Student: The target is a DUF2442 domain-containing protein from Gammaproteobacteria, with this sequence: MKLVDFKHQQNYLFSLTFENGECKVVDLQHLLEKHLDVADLSSARLDKDWGCLEFKDGMVDIEPKTLYRYANKETNQLPATASSHPIVVSQTAR

The starting nanobody is: EVQLVESGGGLVQAGESLRLSCAASGSGINVDWMGWYRQPPGKQREGVAAIDSGGRLEYAESVKGRFAISKANAKNTVYLQMNSLRPEDTAVYYCKVEDLEIGYWGQGTQVTVSS

Predicted complex (target, then binder):
């Protein structure tokens, strides 16, 4: 489920729009706070080919399936699937 | 904040070997997995090899038997040994690590294989 648009609202709040038409305001603090300061969030950009949310000129990214999970739970949950991003020959994972 | 430093790229002839290194610095973090991607000229970035925290390995079919990924946990460093290099292996090679669902990328190192 690719991200097709976003808007950084304030602090760690993002409006996320996905390719299936869902649009949700999501608090990404629990996901991002250990990795990015609030000042870094102004660097947010969309990779339209991969549907990733990127920061710091693409040096940091979040895969669309992670974003979709956070958007659909409305509360942050820390999954146990640390190896959910294996290498894929196709370009669909990244 | 995690920073990745790639090294080991260069120009080699077909059939030769090259070893890439990627050191993660600026943190005492445990990474969930580390891996290598590459972007050939005019093509999309593609996955090459990965190793997770438990030592599980994954390879793209095009590099199986020729490339070997390994890591030095005490240094937060991942290596890519590239043997029997071919011109089609020419690409910018990027290191990626995942720490708590966040991906970090290196700046890339050029590997050029001449025939």
């Amino acid at each position: 489920m690719k991200l097709v648009d976003f808007k950084h609202q304030q602090n760690y709040l993002f409006s996320l729009t996905f390719e299936n038409g869902e649009c949700k305001v999501v608090d990404l603090q629990h996901l991002l706070e250990k990795h990015l300061d609030v000042a870094d969030l102004s660097s947010a950009r969309l990779d339209k080919d991969w549907g990733c949310l990127e920061f710091k000129d693409g040096m940091v990214d979040i895969e669309p399936k992670t974003l979709y999970r956070y958007a659909n739970k409305e509360t942050n949950q820390l999954p146990a699937t640390a190896s959910s991003h294996p290498i894929v020959v196709s370009q669909t994972a990244r | 904040e995690v920073q990745l430093v790639e090294s080991g790229g260069g120009l080699v002839q077909a059939g030769e070997s090259l070893r890439l290194s990627c050191a993660a610095s600026g943190s005492g973090i445990n990474v969930d997995w580390m891996g290598w991607y590459r972007q050939p000229p005019g093509k999309q970035r593609e996955g090459v090899a990965a190793i997770d925290s438990g030592g599980r390995l994954e390879y793209a079919e095009s590099v199986k038997g020729r490339f070997a990924i390994s890591k030095a946990n005490a240094k937060n460093t991942v290596y890519l040994q590239m043997n029997s290099l071919r011109p089609e292996d020419t690409a910018v090679y990027y290191c990626k690590v995942e720490d708590l669902e966040i991906g970090y990328w290196g700046q890339g190192t050029q590997v050029t294989v001449s025939s």

Tutor: All structures and outcomes here are computed predictions, untested by experiment.

Student: Numbering each chain sequentially, the first mutant has G103P and Y104F in the binder's CDR3. G103 makes a backbone-to-backbone hydrogen bond with target D61, while Y104 hydrogen-bonds to target H35 and rests against H35 and V60. What happens?

Tutor: There is a large predicted loss, with no reliable placement on the target, so the starting design remains the current lead. Proline lacks a backbone NH and phenylalanine lacks the hydroxyl, so either substitution could break a hydrogen bond.

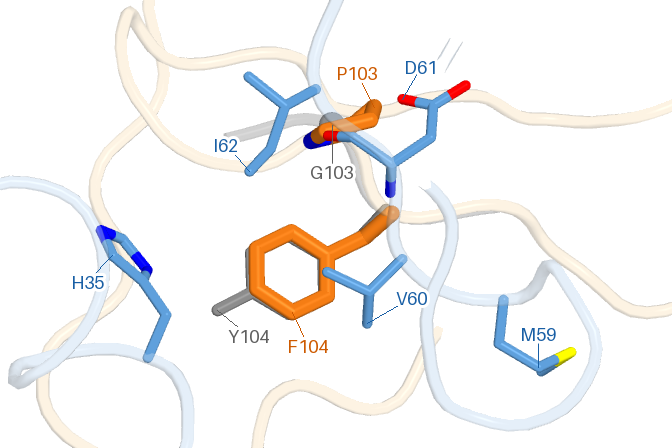
G103P and Y104F are overlaid on the earlier pose, with old side chains gray, new ones orange, and target residues, including H35, V60 and D61, blue. Only one of the repeated predictions is pictured each time, with dashes for its possible hydrogen bonds; the text goes by what most predictions agree on, which may be fewer bonds.

Student: What about D99W in CDR3, where the aspartate lies against target H35?

Tutor: It scores far above the starting design and becomes the current lead. W99 contacts the same histidine, but its broad aromatic ring probably covers it better than a small carboxylate does.

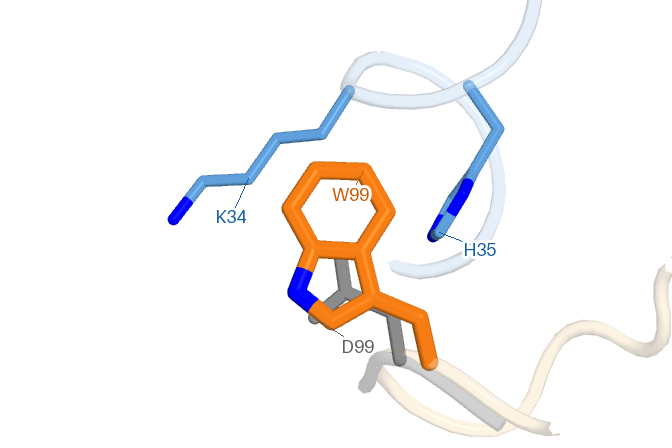
D99W is shown with target K34 and H35.

Student: Next door, binder L100 only grazes target L31, K34 and H35. How does L100V fare?

Tutor: It is expected to reduce affinity, so leucine stays. V100 gains a hydrogen bond from its backbone to target H35, and the contacts leave the loss unexplained.

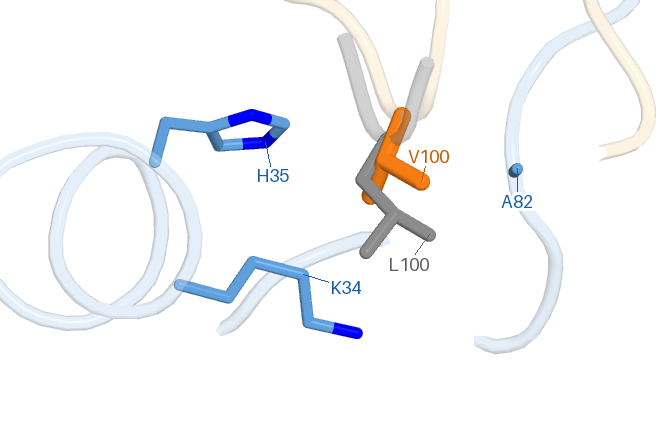
L100V appears beside target K34, H35 and A82.

Student: In CDR3, I102 nestles against target L31, H35 and I62. What does I102N do?

Tutor: It is predicted to be very harmful, and the binder has no dependable pose. That patch is largely nonpolar, so an amide would probably shed water there without finding good partners.

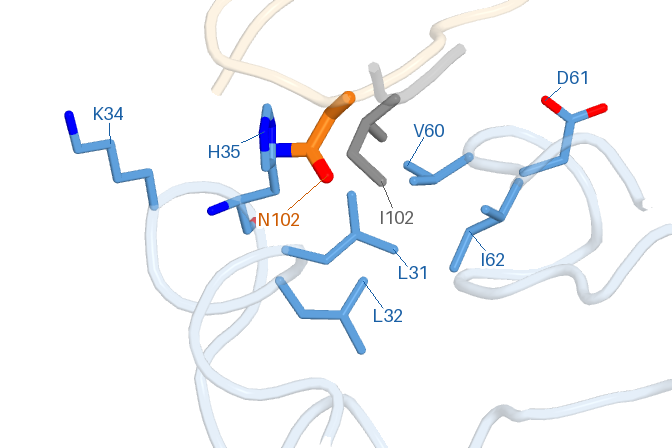
I102N is laid onto the earlier pose among target L31, H35 and I62.

Student: And I102E, facing those same three residues?

Tutor: This mutant scores far below the current lead, again without a convincing pose. Burying a charge against leucine and isoleucine is likely to be costly.

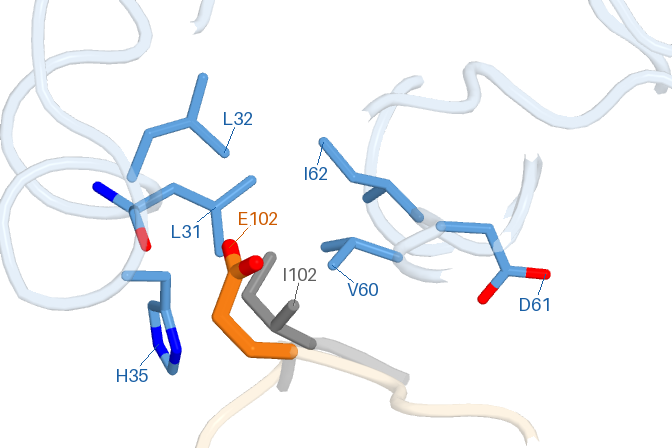
I102E is superimposed on the earlier pose near target L31, H35 and I62.

Student: Suppose E98L and L100E come together in CDR3. E98 has no persistent contact in the current lead, and L100 still just brushes target L31, K34 and H35.

Tutor: The pair gives a predicted gain, and both join the current lead. E100 forms a salt bridge with target K34, and it hydrogen-bonds to and leans on H35, while L98 finds no steady partner. The new charge pair is a plausible reason, though neither substitution is tested alone.

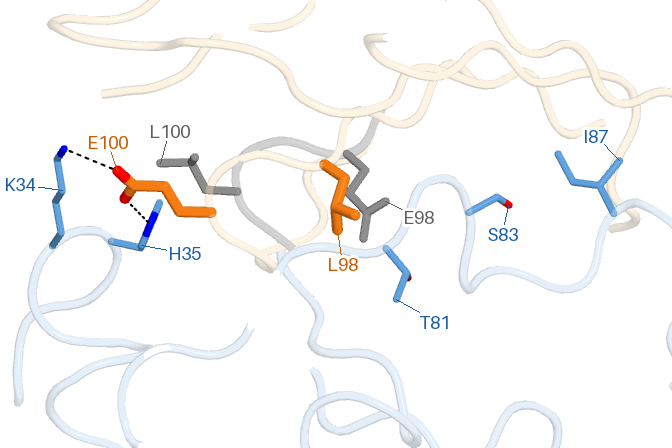
E98L and L100E are drawn with target K34, H35, S83 and I87.

Student: How about K96G with I102D? In CDR3, K96 forms salt bridges with target D61 and E63, and touches and hydrogen-bonds to H85. I102 still sits on target L31, H35 and I62.

Tutor: They are expected to reduce affinity sharply, and no trustworthy pose emerges. Glycine removes a charge that complements the acidic pair, and aspartate brings one to the nonpolar patch. Either or both could be responsible.

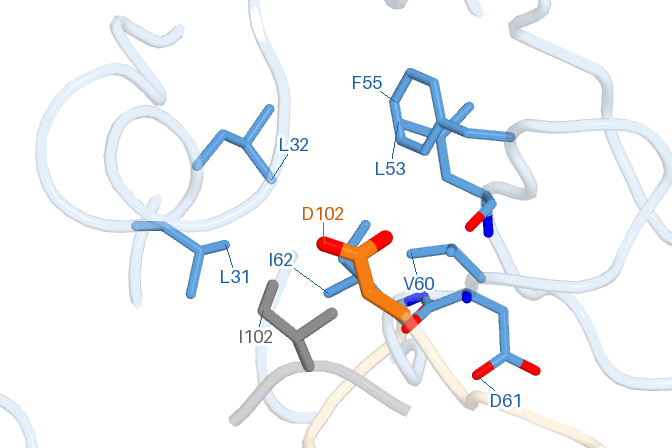
I102D is placed on the earlier pose beside target L31, V60 and I62.

Student: Another mutant combines W99N, E100F, E101Y and G103H. Beforehand, W99 contacts target H35, E100 engages target K34 and H35, E101 touches target T66 and pairs with R69, and G103 bonds to the backbone of target D61.

Tutor: The predicted loss is large, and the binder's placement is uncertain. Giving up two salt bridges and the tryptophan ring may account for it, but the four effects cannot be separated.

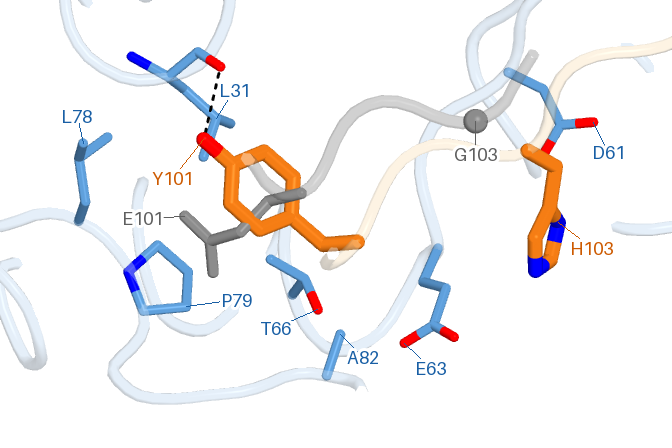
E101Y and G103H are shown with target L31, D61, E63 and T66.

Student: What if I102Y puts an aromatic ring where isoleucine meets target L31, H35 and I62?

Tutor: It scores far below the current lead and has no credible pose. Tyrosine may be too bulky or too polar. Together with the asparagine and glutamate results, this suggests a site suited to a compact hydrophobic side chain.

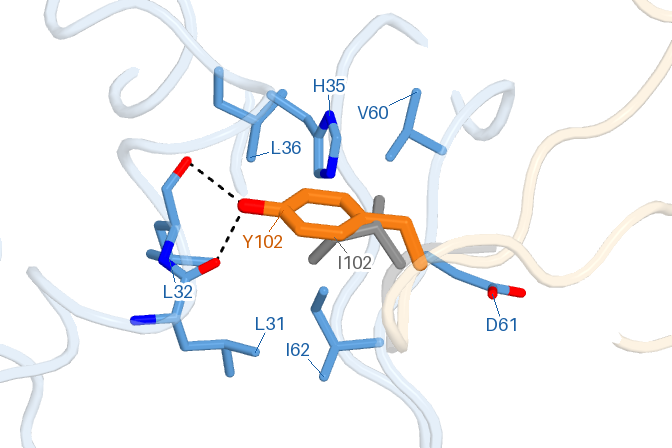
I102Y appears among target L31, L32, H35 and I62.

Student: E100H replaces the glutamate that pairs with target K34 and hydrogen-bonds to H35. What is the effect?

Tutor: It is predicted to be harmful. H100 only skims target L31 and H35, and the salt bridge is gone. This single substitution supports the idea that the glutamate itself contributes.

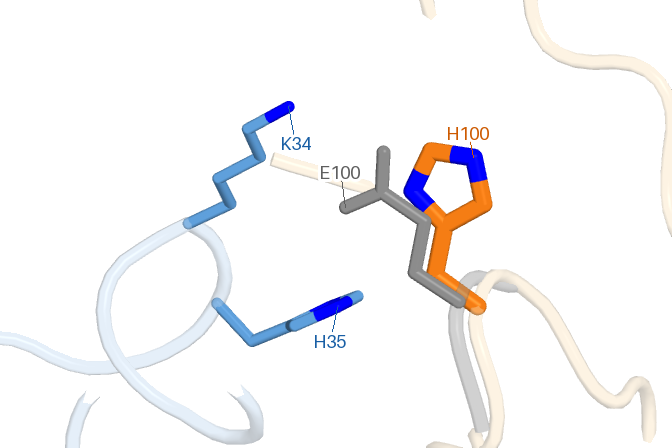
E100H is drawn next to target K34 and H35.

Student: In CDR2, D52 rests on target A82, and Y59 lightly touches target I87 and V88. What comes of D52N with Y59H?

Tutor: They are predicted to be harmless, scoring about level with the current lead, which stays as it is. Neither new residue holds a steady contact, although binder W33 and W105 gain packing against target P86 and D61, respectively. The original contacts may matter little.

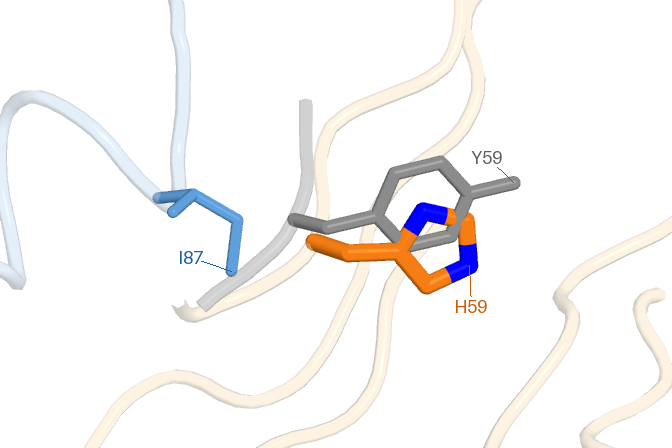
Y59H is shown with target I87.

Student: And Y104N, at the tyrosine that lies against target H35 and V60 and hydrogen-bonds to the histidine?

Tutor: That brings a large predicted loss. N104 scarcely reaches target H35, M59 and V60, and binder E100 also loses its hold on H35. Framework E1 gains bonds to target K34 and K56, which do not compensate. The ring probably both covers this surface and steadies the neighboring loop.

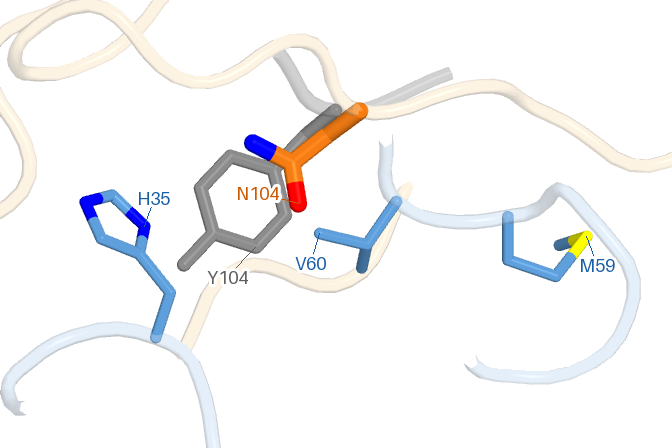
Y104N appears with target H35, M59 and V60.

Student: Consider D52N, L98F, E100F and G103T together. D52 touches target A82, L98 has no regular partner, E100 engages target K34 and H35, and G103 has its backbone bond to target D61.

Tutor: The combination is expected to reduce affinity greatly. N52 loses its contact, F98 reaches target S83, and F100 lies against target K34 with a backbone bond to H35. T103 keeps the backbone bond and adds a hydrogen bond and packing with target D61. Among other shifts, binder K96 loses its salt bridge to that aspartate. This and the missing E100 charge may outweigh the added contacts, but no single cause is isolated.

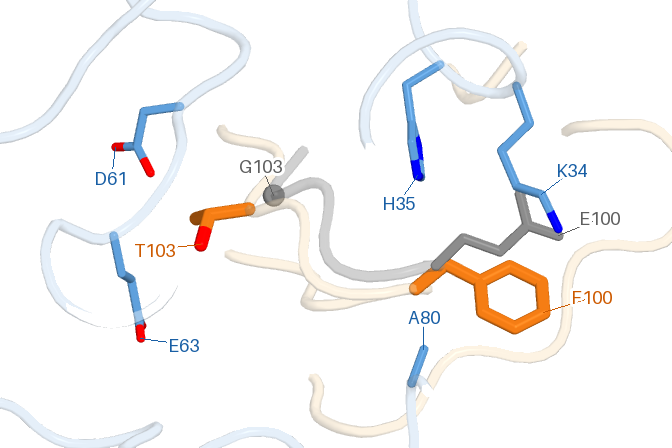
E100F and G103T are drawn with target K34, H35, D61 and E63.

Student: What about K96Q with E101I? K96 contacts target D61, E63 and H85, while E101 contacts target T66 and R69.

Tutor: This mutant scores far below the current lead. Q96 makes only glancing contact with target D61 and H85, and I101 settles against target L31, T66 and L78. Binder I102 loses target L31, and binder W33 loses target H85. Nonpolar packing seems a poor exchange for the salt bridges, though each substitution's share is unknown.

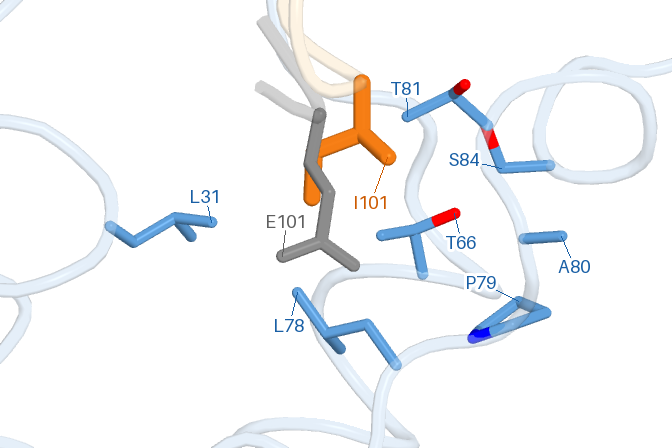
E101I is shown near target L31, T66 and L78.

Student: How does K96S do alone, changing that same lysine beside target D61, E63 and H85?

Tutor: It gives a predicted loss, so lysine stays. S96 has no lasting contact, while binder W105 picks up target R94. Serine is short and neutral, and presumably leaves the acidic pair without a partner.

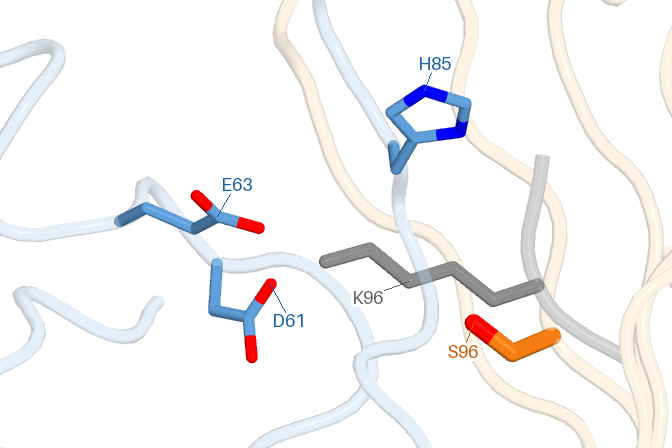
K96S appears with target D61, E63 and H85.

Student: Take V31A and W33E in CDR1, E58D in CDR2 and G103N in CDR3. V31 has no stable contact, and W33 lies against target S83, H85 and I87. E58 also touches I87, and both W33 and E58 hydrogen-bond to S83. G103 bonds to the backbone of target D61.

Tutor: Together they are expected to enhance affinity, and this mutant becomes the current lead. A31 still has no steady partner, E33 only grazes target S83 and H85, and D58 just brushes target I87. N103 keeps the backbone bond, packs against target D61, and hydrogen-bonds to D61, E63 and the backbone of R94. Binder K96 loses both salt bridges, so the asparagine may be taking over at the acidic pair, but it cannot be credited alone.

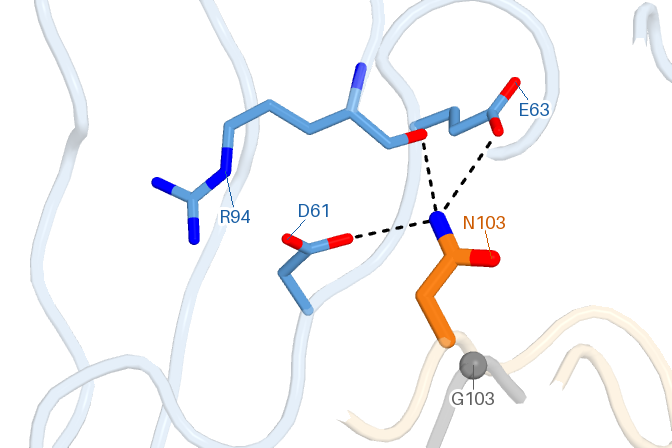
G103N is drawn with target D61, E63 and R94.

Student: Which design comes out best overall?

Tutor: That one, which scores far above the start and has a confidently predicted interface. It carries V31A, W33E, E58D, E98L, D99W, L100E and G103N, giving this sequence: EVQLVESGGGLVQAGESLRLSCAASGSGINADEMGWYRQPPGKQREGVAAIDSGGRLDYAESVKGRFAISKANAKNTVYLQMNSLRPEDTAVYYCKVLWEEINYWGQGTQVTVSS

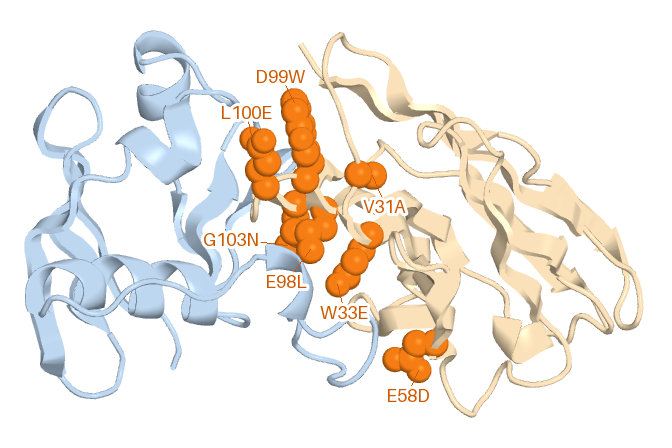
The whole final complex shows the target in pale blue and the binder in pale orange, with side chains that differ from the start as orange spheres.

Student: So what does this target want from a binder?

Tutor: The predictions favor an interface carried by CDR3. Around target H35, they favor tryptophan at binder position 99, tyrosine at 104, and isoleucine at 102, which also meets target L31 and I62. Glutamate at 100 complements target K34. Glutamate at 101 complements target R69, though it is never changed alone.

Along the target's strand, binder N103 and framework W105 make backbone hydrogen bonds with D61 and M59, respectively. Target D61 and E63 appear to want a positive charge or hydrogen-bond donor, supplied first by binder K96 and later by N103.

The predictions argue against polar, charged or bulky residues at binder position 102, a small polar residue at 104, serine at 96, and combinations that trade the charged CDR3 residues for hydrophobic ones. Added contacts alone are no guarantee of a predicted gain.